Reading a nanobody interface on an OmpA-like domain

A tyrosine stands out from a helix of the target, an OmpA-like domain-containing protein from Betaproteobacteria, among leucines, a valine, an alanine and an arginine. We follow a nanobody against this surface, comparing each variant with the best design so far, its parent. All structures and binding changes here are computed predictions, not laboratory observations.

Target sequence: MALAIQFEPNSSRVRPVSGPVLGTLVAAMQSPELKTSRFIIEGHADGRGAADRNLRLSQERADEVRLYLVALGVHPSRLRAVGKGASEPVRPGDPAAAENRRVRVVTVE

Starting nanobody: QVQLQESGGGLVQAGGSLRLSCAASGNLFGLKAMGWYRQAPGKEREFVASILSSGRTFYADSVKGRFTISRDNAKNTVYLQMNSLKPEDTAVYYCAVILPASPGSSDLVTYWGQGTQVTVSS

Co-folded model of the target and the binder:
């Protein structure tokens, strides 16, 4: 399952408008279909800036989302946060596109 | 090395109020969040409310508008003010804290209290 939470440039802060997205995600993670599954929380940065900075920023985004999910009742053992930097853009031809600044949730069996 | 002491549970009539407290002690370095969960007989433990060290709060839909979580940082104590209680709120309420698994780690661990009984009669 992939779900995008978007970010401002240079920010790891989850915006208030992402509240419903997080609630929907928690409901899915607690559903009978996914109750025993684990998840990778992937952070992503856009292509602006240095690679090492993008890796740190993307990790911070993943960590922030993971913390919110844990605070909403998802057990921490079900979640791993990983920063991808800018290495996996949604829009490869537009590295600065806002869609590249995101957190993606990947189901792991 | 982390100890949680809940208090404030009891028996109350529907529509009444209770205030739960949970004092955390021991090594709380890097504390990320404190919260409350509950478990009714024959049911799984469910999330009630949490407060991050940033002050941001979260609530289960079933308690929004009726319950308020707050924290006293000086005492490392979290409170749950429970208003307009319903028989469906009857459960053992558990305090929880979320800490890094080790200093500087991105892994998280949840520590649980022993629980306090809340019973709401109709």
């Amino acid at each position: 399952m992939a779900l995008a939470i978007q970010f401002e440039p240079n920010s790891s802060r989850v915006r208030p408008v992402s509240g419903p997205v997080l609630g929907t995600l928690v409901a899915a993670m607690q559903s009978p279909e996914l109750k025993t599954s684990r998840f990778i929380i992937e952070g992503h940065a856009d292509g602006r800036g240095a690679a090492d900075r993008n890796l740190r920023l993307s990790q911070e985004r993943a960590d922030e989302v993971r913390l919110y999910l844990v605070a909403l009742g998802v057990h921490p053992s079900r979640l791993r946060a990983v920063g991808k930097g800018a290495s996996e853009p949604v829009r490869p031809g537009d590295p600065a596109a806002a869609e590249n600044r995101r957190v993606r949730v990947v189901t792991v069996e | 090395q982390v100890q949680l002491q809940e208090s404030g549970g009891g028996l109350v009539q529907a529509g009444g109020s209770l205030r739960l407290s949970c004092a955390a002690s021991g090594n709380l370095f890097g504390l990320k969040a404190m919260g409350w969960y509950r478990q009714a007989p024959g049911k799984e433990r469910e999330f009630v409310a949490s407060i991050l060290s940033s002050g941001r709060t979260f609530y289960a839909d079933s308690v929004k508008g009726r319950f308020t979580i707050s924290r006293d940082n000086a005492k490392n104590t979290v409170y749950l003010q429970m208003n307009s209680l319903k028989p469906e709120d009857t459960a053992v309420y558990y305090c929880a804290v979320i800490l890094p698994a080790s200093p500087g780690s991105s892994d998280l661990v949840t520590y649980w209290g022993q629980g306090t009984q809340v019973t709401v009669s109709s």

Numbering runs sequentially along each chain, without an antibody scheme. Initially, the binder's CDR2 covers target Y68, A71 and L72, while CDR3 lies against target R66, L67 and V70.

If L52K/L108Q is introduced, the predicted verdict is weaker binding. In the parent, binder L52 rests on target Y68, and binder L108 on target R66, L67 and V70. The variant has no reliable pose. Both replacements put polar groups on a largely hydrophobic surface, a plausible cost.

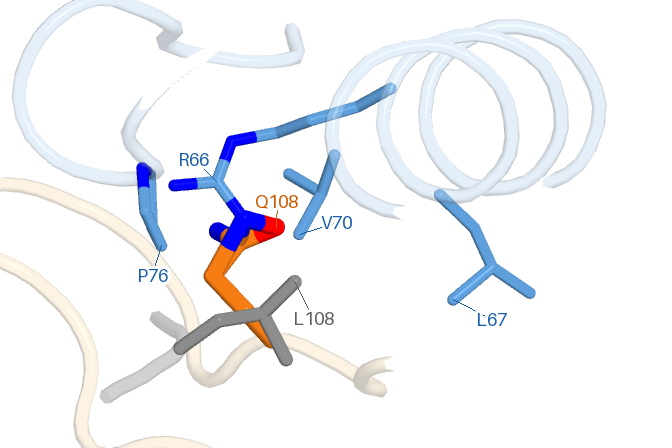
L108Q near target R66, L67, V70 and P76, with the old side chain gray, the new one orange and target residues blue. These views use one predicted model apiece and draw its polar contacts as dashes; only those that persist from model to model count as bonds in the text.

Predicted affinity following S50F/L108N turns out lower. Binder S50 hydrogen-bonds to the backbone of target A71, which a phenylalanine side chain cannot do, and asparagine offers less hydrophobic surface than binder L108. The variant cannot be placed with confidence, and either loss could matter.

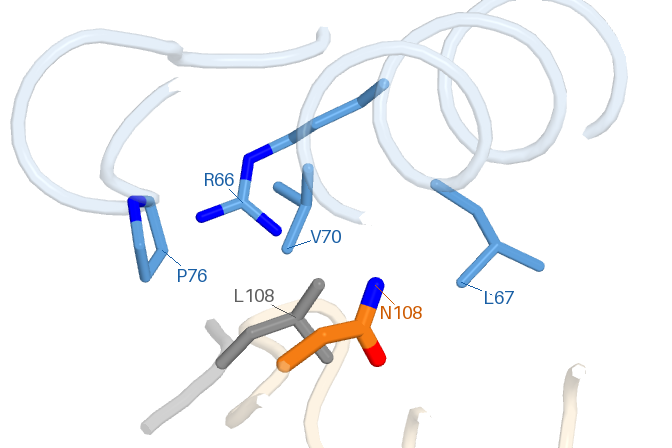
L108N beside target R66, L67, V70 and P76.

The binder bearing I98M/L108D is predicted to underperform the parent. Binder I98 and L108 both lean on target V70. No dependable pose emerges, but burying aspartate's charge could be costly even near target R66. Every polar replacement of L108 has lost, though always with a second change.

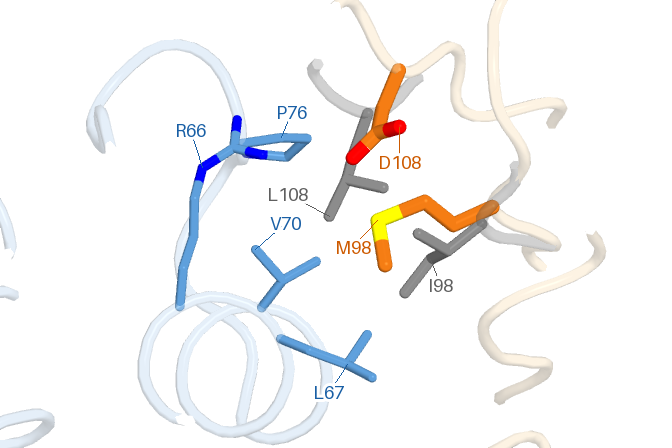
I98M/L108D laid onto the parent's pose, with target R66, L67, V70 and P76.

The D107S/T110P variant is expected to bind less tightly than the parent. Binder D107 only grazes target R66, as binder T110 does target P76, and the variant's placement is uncertain, so contacts explain little. Removing a charge or constraining the CDR3 backbone with proline might be responsible.

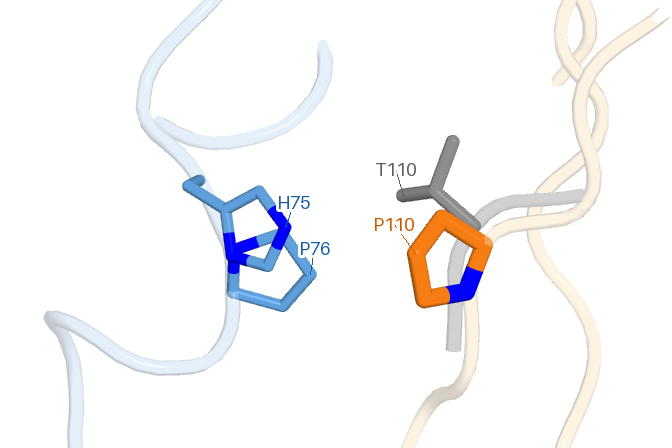
T110P overlaid on the parent's pose, near target H75 and P76.

What F58Y/D107T does to modelled binding is weaken it. Binder F58 sits against target Y68, A71 and L72, where an added hydroxyl may be hard to accommodate, while threonine removes the negative charge near target R66. Without a trustworthy pose, both explanations are tentative.

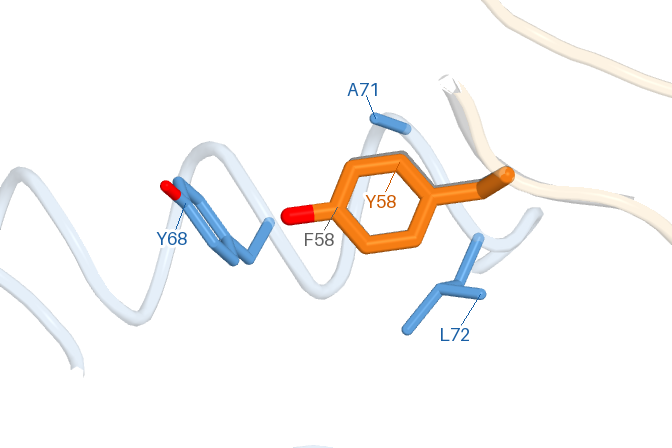
F58Y superimposed on the parent's pose, with target Y68, A71 and L72.

Under R56E/F58L, predicted affinity goes up sharply. Binder E56 keeps the hydrogen bond and packing that arginine had with target Y68. Binder L58 still meets target Y68 and L72 but gives up A71. Binder S50 also stops packing there, while framework Y37 gains a hydrogen bond to that alanine's backbone. The smaller leucine may let the binder settle differently, although the charge reversal could also contribute. This variant becomes the parent.

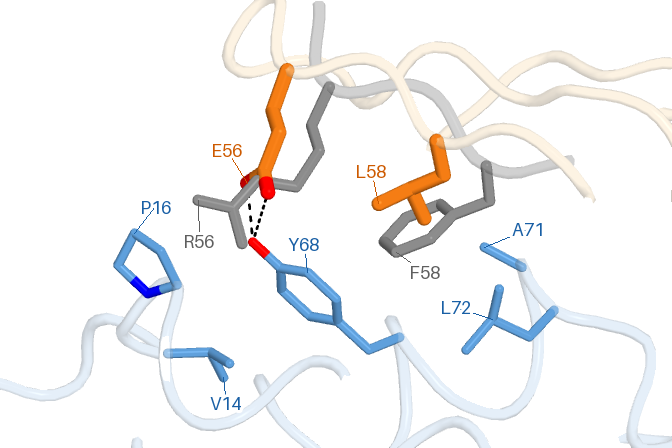
R56E/F58L with target V14, P16, Y68, A71 and L72.

If L58G/T110P is introduced, the prediction is a severe impairment. Glycine removes the side chain that binder L58 lays against target Y68 and L72, and proline may distort CDR3 near target V70 and P76. No convincing pose remains.

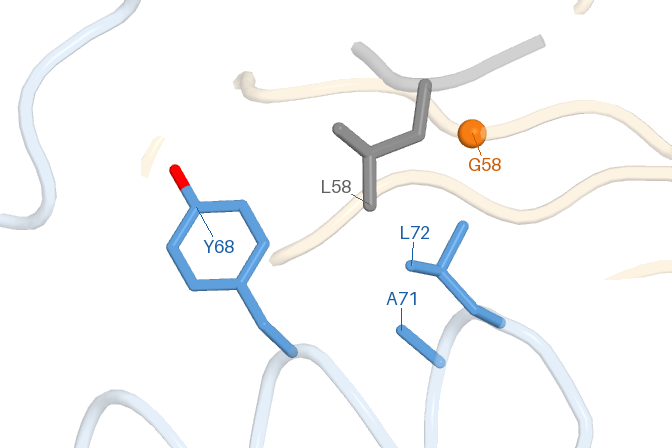
L58G facing target Y68, A71 and L72.

Computed affinity following L52M/T110I turns out higher. Where binder L52 reaches only target Y68, the longer, flexible methionine spans L67, Y68 and A71. Binder I110 turns threonine's glancing contact with target V70 and P76 into real packing. Both plausibly cover more hydrophobic surface, outweighing the contact binder L108 loses with target R66. Both are carried forward.

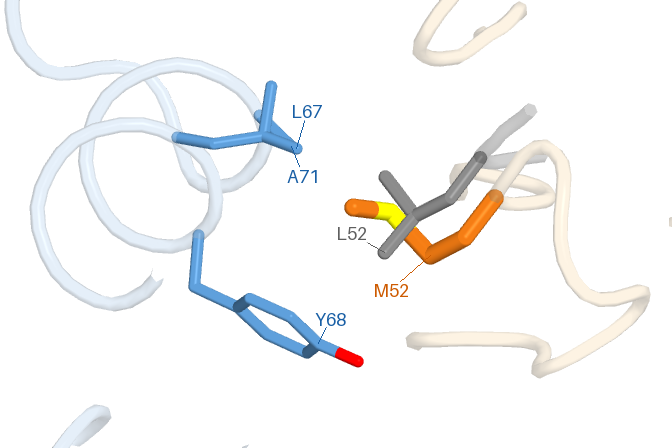
L52M against target L67, Y68 and A71.

The binder bearing L58Y/I98L falls far short of the parent in the prediction, with no credible pose. Tyrosine brings bulk and a hydroxyl where binder L58 meets target Y68 and L72. Binder I98 now touches target V70 and A71, and leucine's different branching may fit them less well.

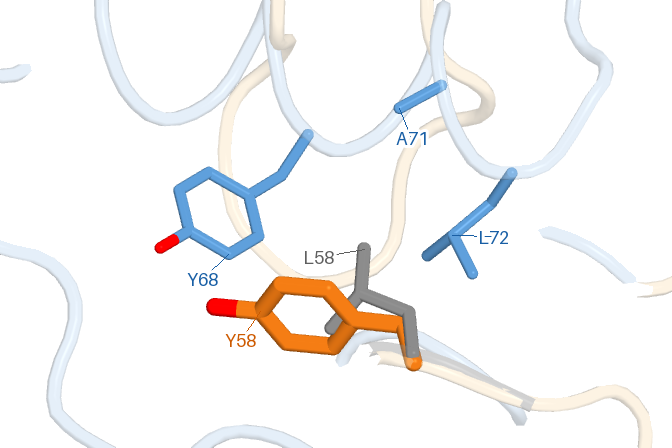
L58Y laid onto the parent's pose, beside target Y68, A71 and L72.

The K32M/M52Y variant is predicted to bind much less tightly. In the parent, CDR1 residue K32 lies on target L67, and binder M52 on target L67, Y68 and A71. A rigid ring may not fit where methionine does, but the pose is unresolved and the lost charge may also matter.

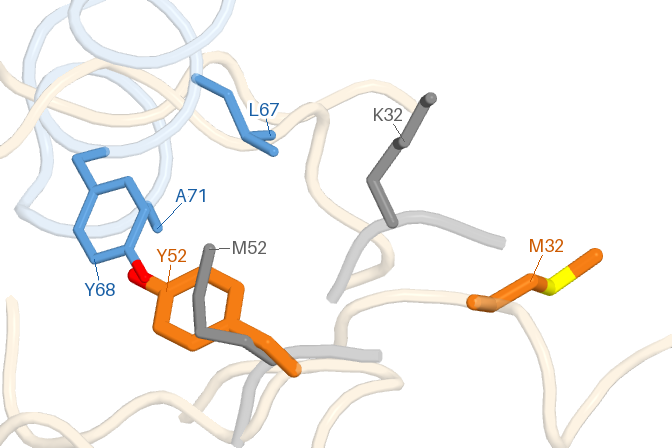
K32M/M52Y overlaid on the parent's pose, with target L67, Y68 and A71.

What S50A/A101R does to predicted binding is strengthen it. Binder position 50 only brushes target A71 before and after, and position 101 makes no lasting contact in either form. Elsewhere, binder Y37 gains packing on target A71, and binder S106 loses its backbone hydrogen bond to target R66. These contacts do not clearly explain the gain. This variant is the new parent.

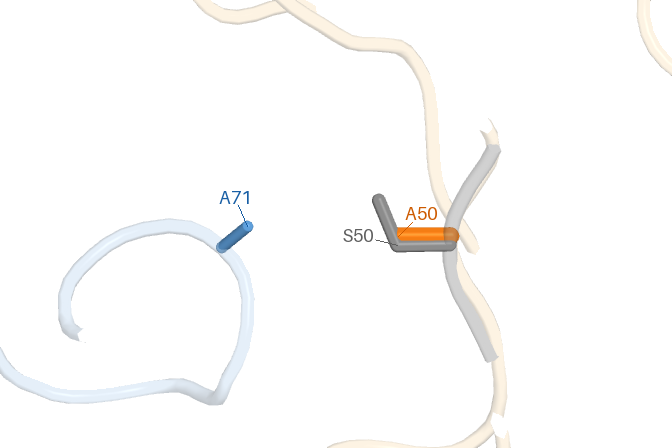
S50A next to target A71.

Under L58P/S106N, modelled affinity drops steeply. Binder P58 keeps target L72 but loses Y68. Binder S106 rests against target D63, whereas asparagine merely skims Q59, D63 and R66. A new contact between binder E56 and target P16 apparently fails to compensate.

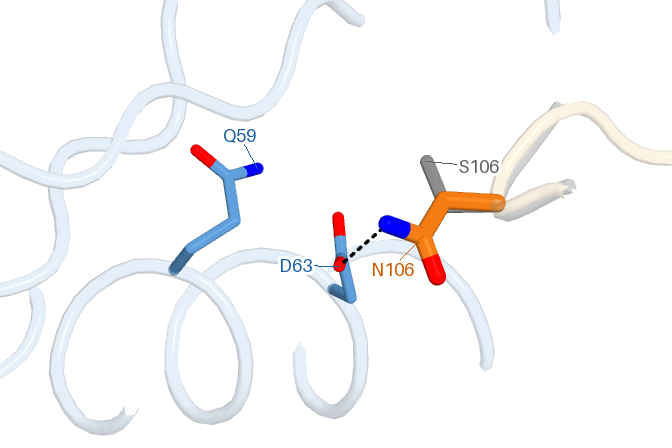
S106N near target Q59 and D63.

If I98K/D107L is introduced, binding is expected to suffer greatly. Lysine puts a charge where binder I98 meets nonpolar target V70 and A71, and leucine removes the salt bridge that binder D107 makes with target R66 in this parent. Either could explain why no reliable pose is found.

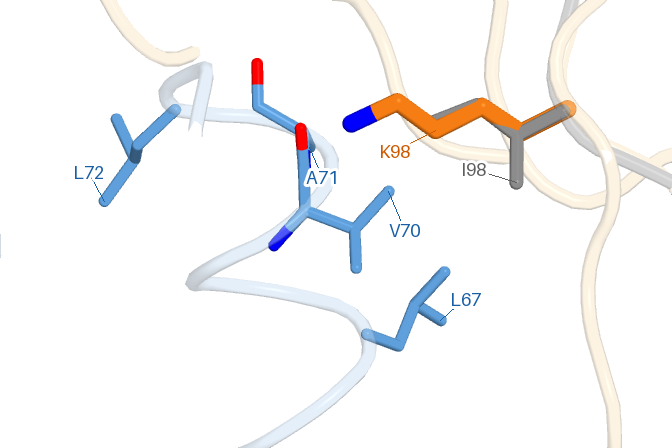
I98K superimposed on the parent's pose, with target L67, V70, A71 and L72.

Predicted affinity following M52V/D107W turns out far lower. The binder adopts a different pose, in which neither new residue holds a steady contact. Valine probably lacks methionine's reach across target L67, Y68 and A71, and tryptophan cannot form the salt bridge to target R66.

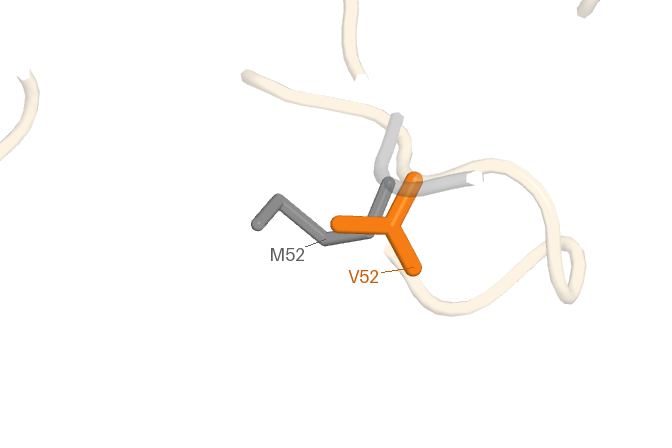
M52V, with the parent laid onto the new pose and no target residue close enough to draw.

The binder bearing A50P/I98Y is predicted to underperform the parent by a wide margin. Both residues gain contacts: binder P50 presses on target A71 and L72, and binder Y98 adds target L67 to V70 and A71. However, binder F47 and M52 lose target A71, and binder E56 trades its hydrogen bond to target Y68 for a salt bridge with target R13. Added bulk may be displacing more useful interactions.

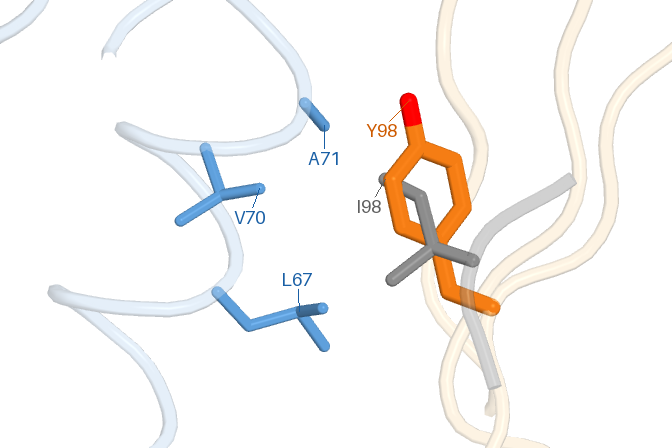
I98Y against target L67, V70 and A71.

The E56R/L58F variant binds far less tightly than the parent in the computation. It restores two starting residues. Binder R56 leaves target Y68 to hydrogen-bond with the backbone of target V14 and P16. Binder F58 keeps leucine's partners, but binder Y37 no longer packs against target A71. This supports the value of E56 and L58 together without separating their effects.

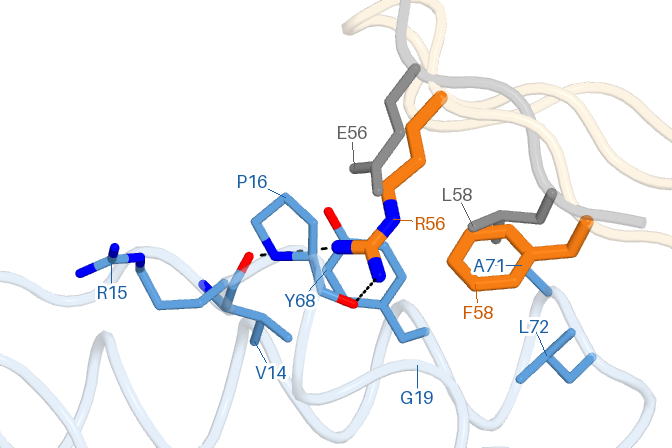
E56R/L58F with target V14, R15, P16, G19, Y68, A71 and L72.

The best design carries S50A/L52M/R56E/F58L/A101R/T110I. Its modelled interface is confident, and it is predicted to bind far better than the starting nanobody.

Final sequence: QVQLQESGGGLVQAGGSLRLSCAASGNLFGLKAMGWYRQAPGKEREFVAAIMSSGETLYADSVKGRFTISRDNAKNTVYLQMNSLKPEDTAVYYCAVILPRSPGSSDLVIYWGQGTQVTVSS

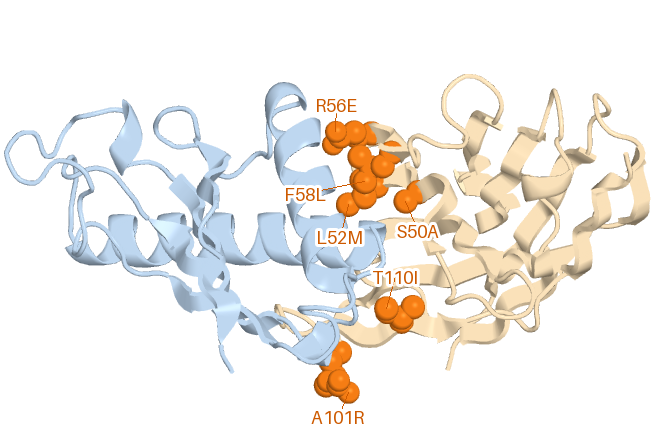
The final complex, with the target pale blue, the binder pale orange and side chains that differ from the start as orange spheres.

Against this target, the predictions favor well-fitting nonpolar side chains over the helical patch. Binder M52 covers target L67, Y68 and A71, and binder L58 covers Y68 and L72. Binder I98, L108 and I110 surround target V70, while framework Y37 and F47 meet target A71. Two acidic binder residues supply polar contacts: E56 with target Y68, and D107 with target R66. The predictions also favor keeping binder position 50 small.

They disfavor variants with polar residues at binder position 108, a lost acid at 107, proline at 110, departures from isoleucine at 98, or aromatic rings at 52 and 58. Shortening the side chains at 52 or 58 also accompanies large predicted losses. Because the replacements come in pairs, each single-position preference remains an inference.